# Variants of a minibinder against a bacterial DUF1257 domain-containing protein

Target, a bacterial DUF1257 domain-containing protein: MSHFTSVETKIKNVNLLKRVLKELGYEFTEAEEGQKVQVKGYQGQKTEADMVIHASKTYDIGVRVTEKGVQFISDWWGVETTRGVSEEEFINSITQRYAYHTVKDAVSAKGYTVQEEEVDEHETIKIKVKGYS

Starting minibinder: SAEELAKELVKLDPNIYVVVINAIKVSAPKEENRKKAEEEAEKLIEELKKSGEPNSPFMFVFIPKQ

All structures here were predicted, and the effects on binding came from a computational model's assessment of them rather than from measurement.

1. The first change was A2L, at the start of the binder's first helix, where alanine only grazed target Y112. It was predicted to be beneficial, and this variant became the baseline for the next comparison. Leucine packed against target Y112 and G131, while binder P57 settled onto G131 and formed a backbone hydrogen bond with it. The longer aliphatic side chain probably filled space between these target loop residues that a methyl group could not reach.

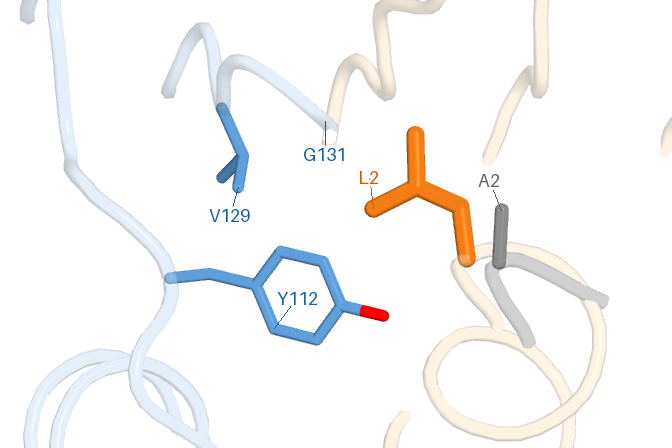
A2L beside target Y112, V129 and G131, with the old side chain in gray, the new one in orange and target residues in blue. The close-ups each come from a single predicted structure, whose polar contacts are dashed; the description keeps to bonds found in a majority of the models.

2. P57Y replaced that loop proline, which lay against target G131 and shared a backbone hydrogen bond with it. The prediction was neutral, so proline stayed. Tyrosine preserved both interactions and also reached target Y132. The useful feature here may have been the main-chain bond, which either residue could supply.

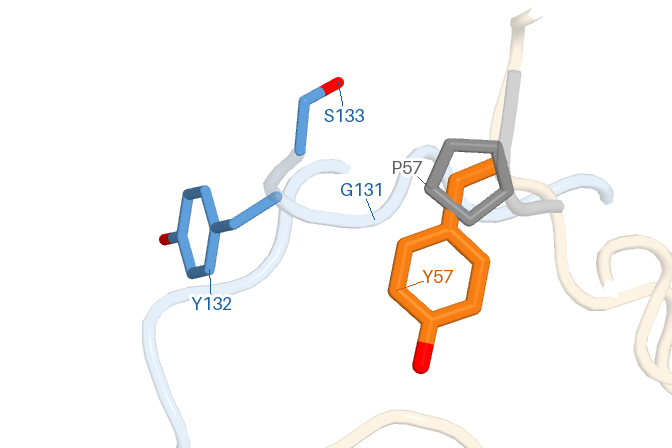
P57Y with target G131, Y132 and S133.

3. I24G removed the side chain from a binder loop residue that had no persistent contact with the target. The change was predicted to be beneficial and was carried forward. Glycine made no lasting contact either, although binder L9 now packed against target V107. Glycine allows backbone angles that isoleucine cannot easily adopt and may have relaxed the loop, but the contacts gave no direct explanation.

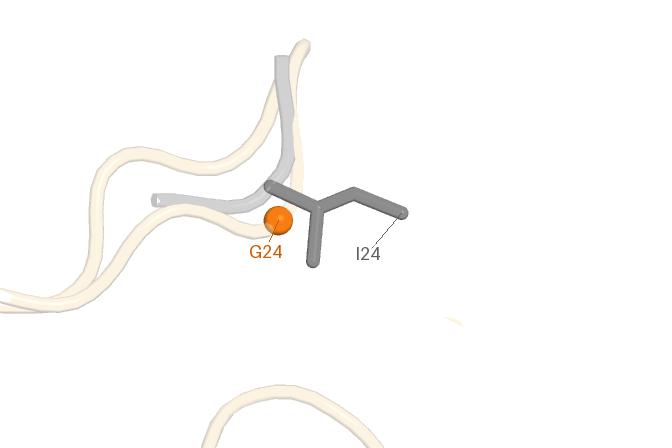
I24G, with no target residue near enough to be drawn.

4. In the binder's third strand, F60Y added a hydroxyl to a ring that rested on target K126 and K128. This was predicted to be neutral and was not retained. Tyrosine lay against the same lysines, suggesting that the ring did the work against their aliphatic stems and the hydroxyl added little.

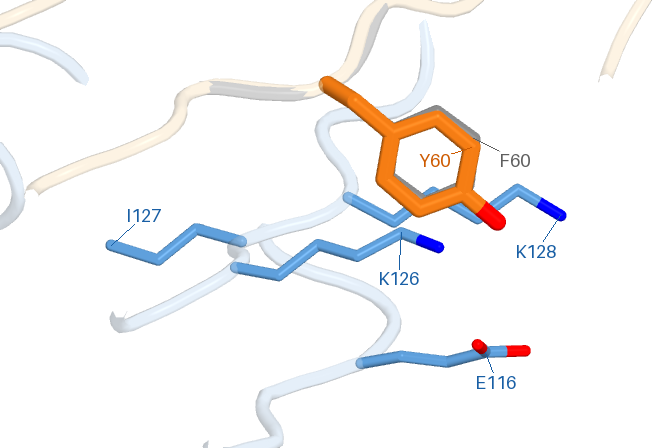
F60Y alongside target E116, K126, I127 and K128.

5. D13F and I16L were made together in the loop after the binder's first helix. D13 had packed against target A99, while I16 had only brushed target A99 and V103. The pair was predicted to be strongly deleterious, and the baseline stood. The variant could not be placed reliably on the target, leaving no contacts to interpret. A bulky ring in place of aspartate, or altered branching at position 16, might have disturbed the loop, but their effects could not be separated.

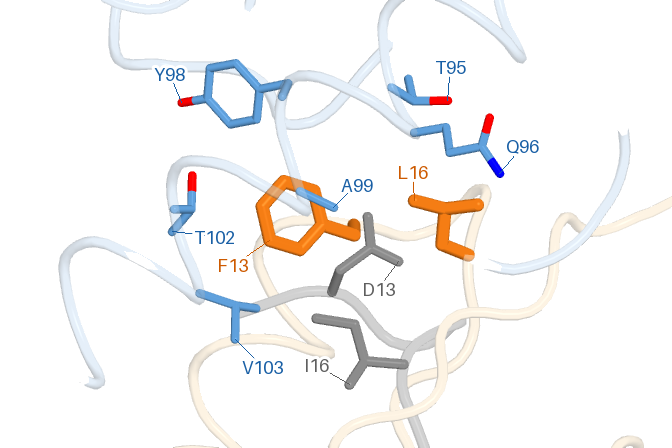
D13F and I16L near target T95, Q96, Y98, A99, T102 and V103.

6. This variant combined V61E with K65Y. In the binder's third strand, V61 touched target V103 and paired through its backbone with target I127. K65, in the following loop, lay against target N92, S93, Q96 and E123, with a hydrogen bond to S93 and a salt bridge to E123. The predicted effect was strongly deleterious, and neither change was kept. No dependable binding arrangement emerged. Burying a carboxylate against nonpolar target V103 was a plausible cause, although this variant isolated neither change.

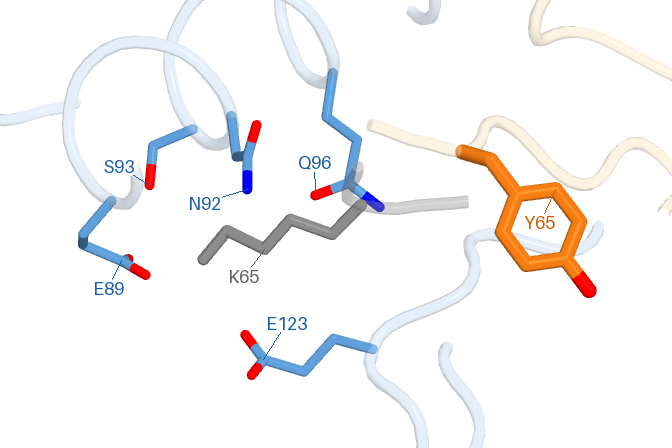
K65Y with the variant superimposed on the earlier design's pose, showing target E89, N92, S93, Q96 and E123.

7. P64Y altered the loop just beyond the binder's third strand, where proline made glancing contact with target Q96 and T124. It came out neutral in the prediction, leaving the baseline as it was. Tyrosine packed against target T124, and binder L5 and F58 gained contacts with target V107 and K130, respectively. However, binder L9 lost target V107 and binder F60 lost target K126, so the packing seemed to have been merely redistributed.

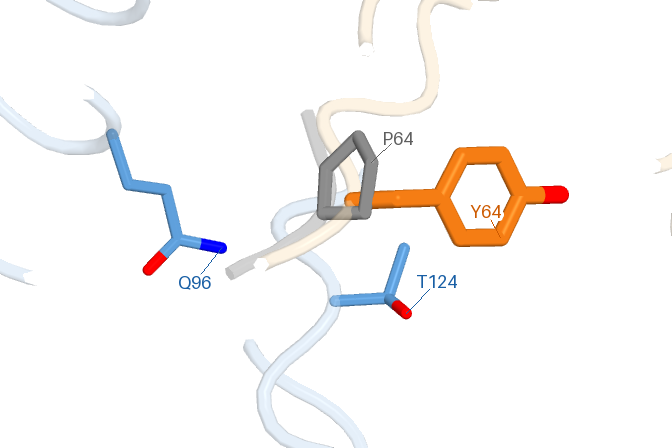
P64Y next to target Q96 and T124.

8. Q66Y changed the binder's last residue, which scarcely reached target N92. The model predicted a neutral effect, and glutamine remained. Y66 formed a hydrogen bond to target N92 through its backbone, accompanied by some repacking elsewhere. That bond did not require an aromatic ring, and a terminal residue may have been too mobile to contribute much.

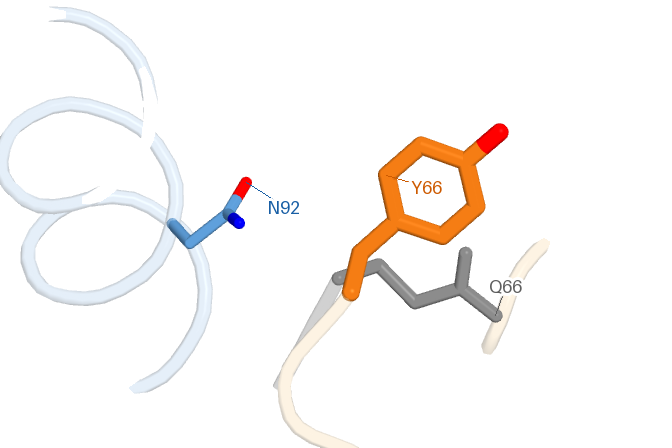
Q66Y with target N92.

9. I63S put a small polar residue in the binder's third strand, where isoleucine nestled against target A99, Y100 and V103 and its backbone bonded to target Q96 and I125. The change was predicted to be deleterious and was dropped. Serine kept those bonds and added one to the backbone of Q96, but the nonpolar packing disappeared, and binder L12 also lost target V103. The added polar interaction apparently could not compensate for leaving this hydrophobic patch uncovered.

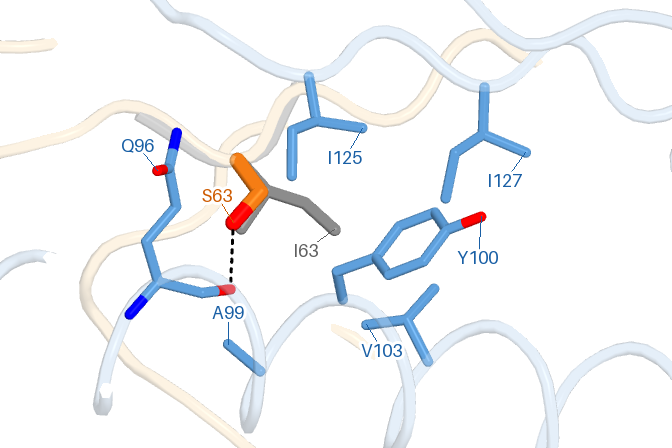
I63S among target Q96, A99, Y100, V103, I125 and I127.

10. M59L was paired with K65Y. Binder M59, in the third strand, packed against target V129 and shared a backbone hydrogen bond with it, while K65 made its polar contacts with target S93 and E123. Together the changes were predicted to be beneficial, and both entered the baseline. Leucine kept methionine's interactions. Tyrosine gave up the hydrogen bond and salt bridge but still covered target N92, S93, Q96 and E123. Binder F58 and I63 gained packing against target K130 and Q96, respectively. A snugger strand could explain the gain, though neither change could be credited alone. Since Y65 was tolerated here, V61E became the likelier culprit in variant 6.

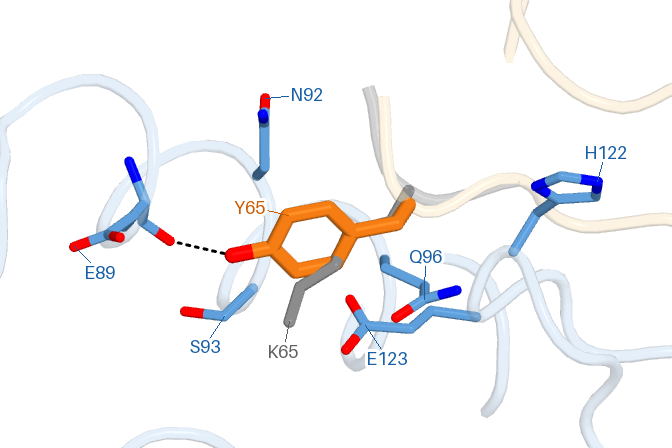
K65Y facing target E89, N92, S93, Q96, H122 and E123.

11. P57L returned to the binder loop proline that sat on target G131 and bonded to its backbone. A neutral effect was predicted, and the baseline did not move. Leucine reproduced both interactions, and a salt bridge appeared between binder E53 and target K128. As with tyrosine, the result suggested that the backbone mattered more than the side chain at this position.

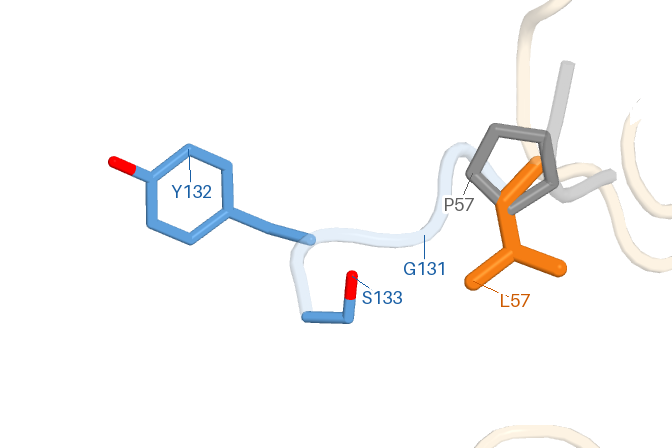
P57L beside target G131, Y132 and S133.

12. Next came L44E with V61W. L44, in the binder's second helix, lightly touched target K126, while V61 met target V103 and the backbone of I127. This combination was predicted to be strongly deleterious and was set aside. E44 formed a salt bridge with target K126, and W61 kept the backbone bond while packing against target V103 and I127. However, binder L59 lost its packing with target V129, and binder S1 lost its backbone hydrogen bond to target Y112. The indole may have wedged the surfaces apart, though a contribution from L44E could not be excluded.

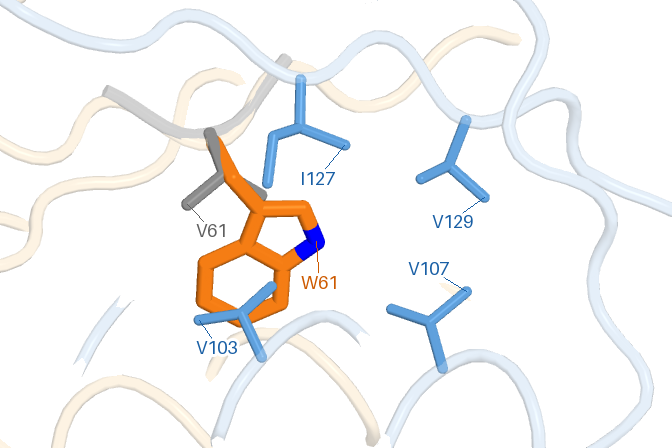
V61W with target V103, V107, I127 and V129.

13. E31P introduced proline into the binder's second helix, at a site with no sustained target contact. The prediction was beneficial, and this variant became the baseline. Proline did not engage the target either. The only new feature was the approach of binder E47 to target E118, a like-charge pairing that could hardly explain a gain. Proline is often well suited to the first turn of a helix, so it may have helped by stiffening the binder's own fold.

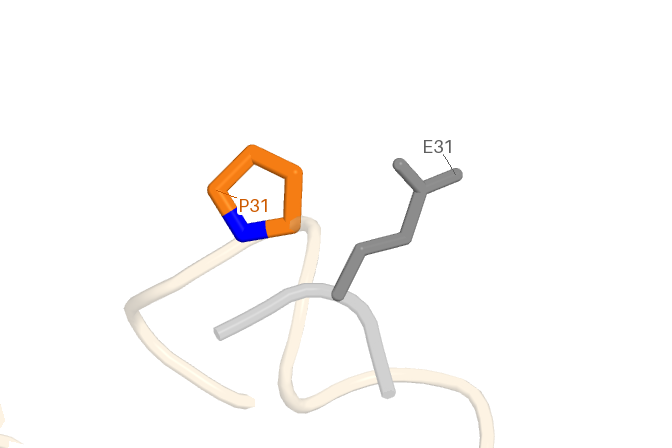
E31P with the old binder superimposed on the new pose and no target residue close enough to be drawn.

14. V61Y placed a phenol ring where the binder's strand valine touched target V103 and paired with target I127. The model predicted a strongly deleterious effect, so valine stayed. Tyrosine retained the backbone bond and reached target V103, V107, I127 and V129, but binder L5 lost target V107 and binder L12 lost target V103. The ring probably won its contacts by taking room that the binder's first helix needed.

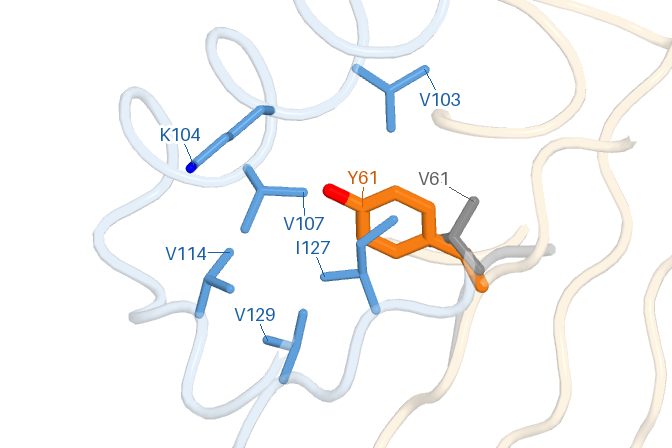
V61Y among target V103, K104, V107, V114, I127 and V129.

15. I63H replaced the binder isoleucine that packed against target Q96, A99, Y100 and V103. It was predicted to be strongly deleterious and was not kept. Histidine preserved the backbone bonds and contacted target A99, Y100, V103, I125 and I127, while binder S1 lost its bond to target Y112 and binder L5 lost target V107. Taken with serine, this suggested that the site disfavored polar side chains, even one large enough to fill it.

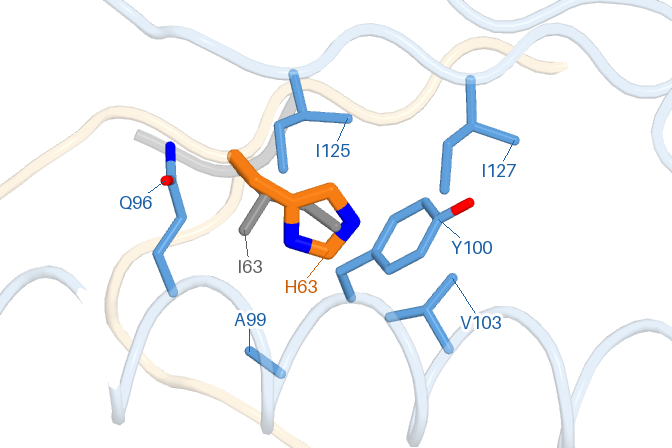
I63H surrounded by target Q96, A99, Y100, V103, I125 and I127.

16. A41K was combined with Y65K, which restored the starting lysine. A41, in the binder's second helix, had no regular contact with the target, whereas Y65 lay across target N92, S93, Q96 and E123. The pair was predicted to be beneficial, and both changes were carried forward. K41 found no stable partner on the target. K65 kept the packing, recovered the hydrogen bond to target S93 and formed salt bridges with target E89 and E123. Lysine seemed well matched to this acidic patch, but K41 might have helped through the binder's charge or fold, so the credit remained unassigned.

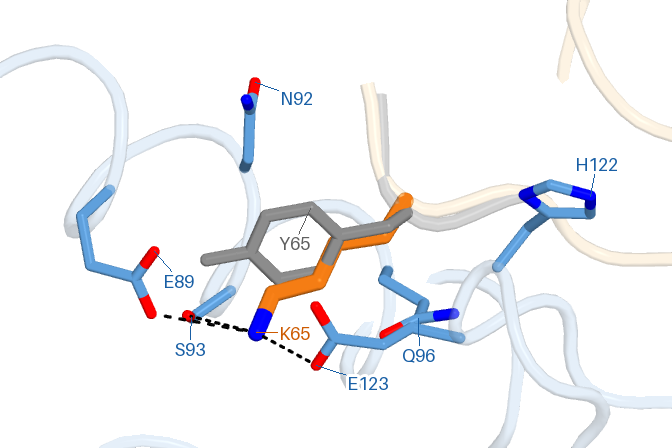
Y65K facing target E89, N92, S93, Q96, H122 and E123.

17. L48Y changed another residue in the binder's second helix that lacked a consistent target contact. Its predicted effect was neutral, and leucine was retained. Tyrosine reached target K128 with a hydrogen bond, which probably gained little because a surface lysine is already well satisfied by water.

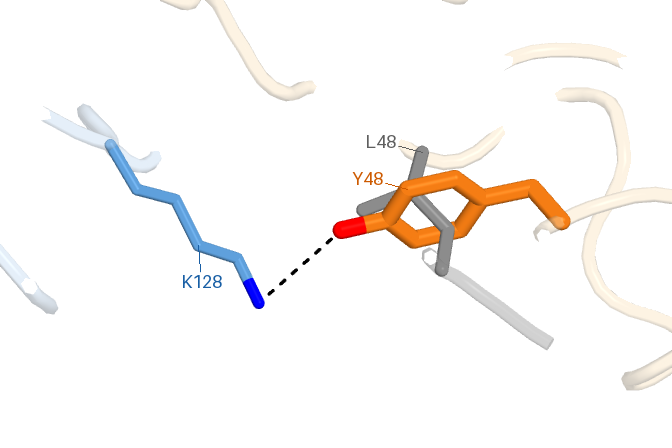
L48Y with target K128.

18. V61W was then made alone, replacing the binder valine that contacted target V103 and bonded to the backbone of target I127. It was predicted to be strongly deleterious, and the baseline held. Tryptophan kept the backbone bond and spread over target V103, K104, V107, I127 and V129, but binder S1 again lost its bond to target Y112. The predicted penalty thus did not require L44E, and it most likely reflected an oversized ring shifting the binder.

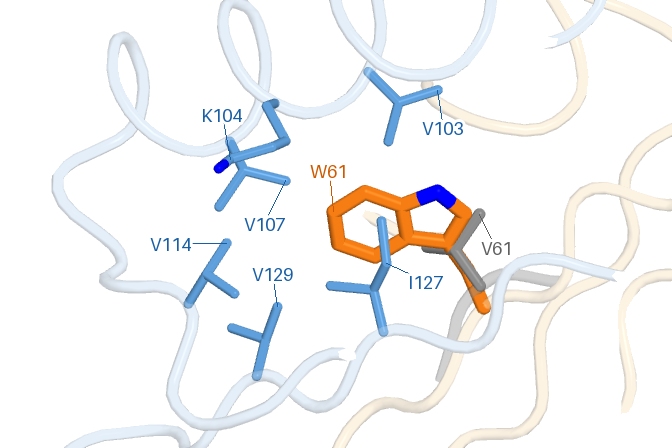
V61W among target V103, K104, V107, V114, I127 and V129.

The best design was variant 16, which carried A2L, I24G, E31P, A41K and M59L. It was predicted to bind far better than the starting design, with a confidently modelled interface.

Final sequence: SLEELAKELVKLDPNIYVVVINAGKVSAPKPENRKKAEEEKEKLIEELKKSGEPNSPFLFVFIPKQ

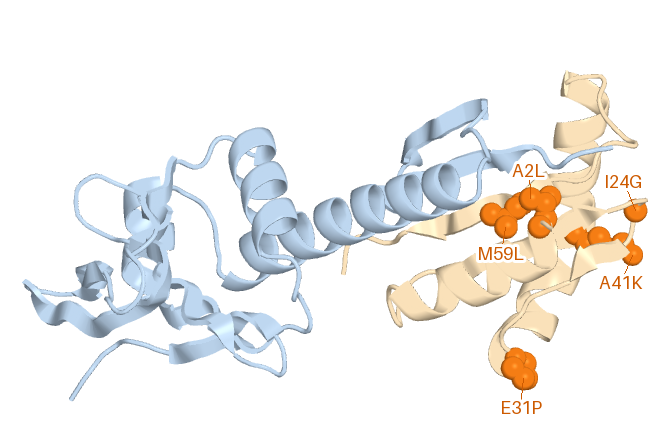
The final complex, with the target in pale blue, the binder in pale orange and side chains that differ from the start as orange spheres.

Overall, the predictions favored a binder that extended the target's sheet, with the backbones of binder positions 57, 59, 61 and 63 bonded to target G131, V129, I127 and I125. The side chains at 61 and 63 were the most demanding of those tested. Position 61 favored compact, nonpolar valine against target V103, and position 63 favored aliphatic isoleucine against target A99, Y100 and V103. Binder L59 covered target V129, while binder F58, F60 and F62 lay along target K130, K128, K126 and T124.

In the binder's first helix, leucine was preferred to alanine at position 2, against target Y112 and G131. Binder L5, L9 and L12, which were never varied, covered the surface around target V103 and V107. At the other end, binder K65 complemented target E89 and E123, although tyrosine was also accommodated. Away from the interface, the predictions favored binder G24 and P31.

They argued against large aromatics and probably negative charge at binder position 61, polar residues at 63, and the D13F and I16L pair. Tyrosines around the rim added nothing to predicted binding, and extra contacts at the center were no substitute for a side chain of suitable size and polarity.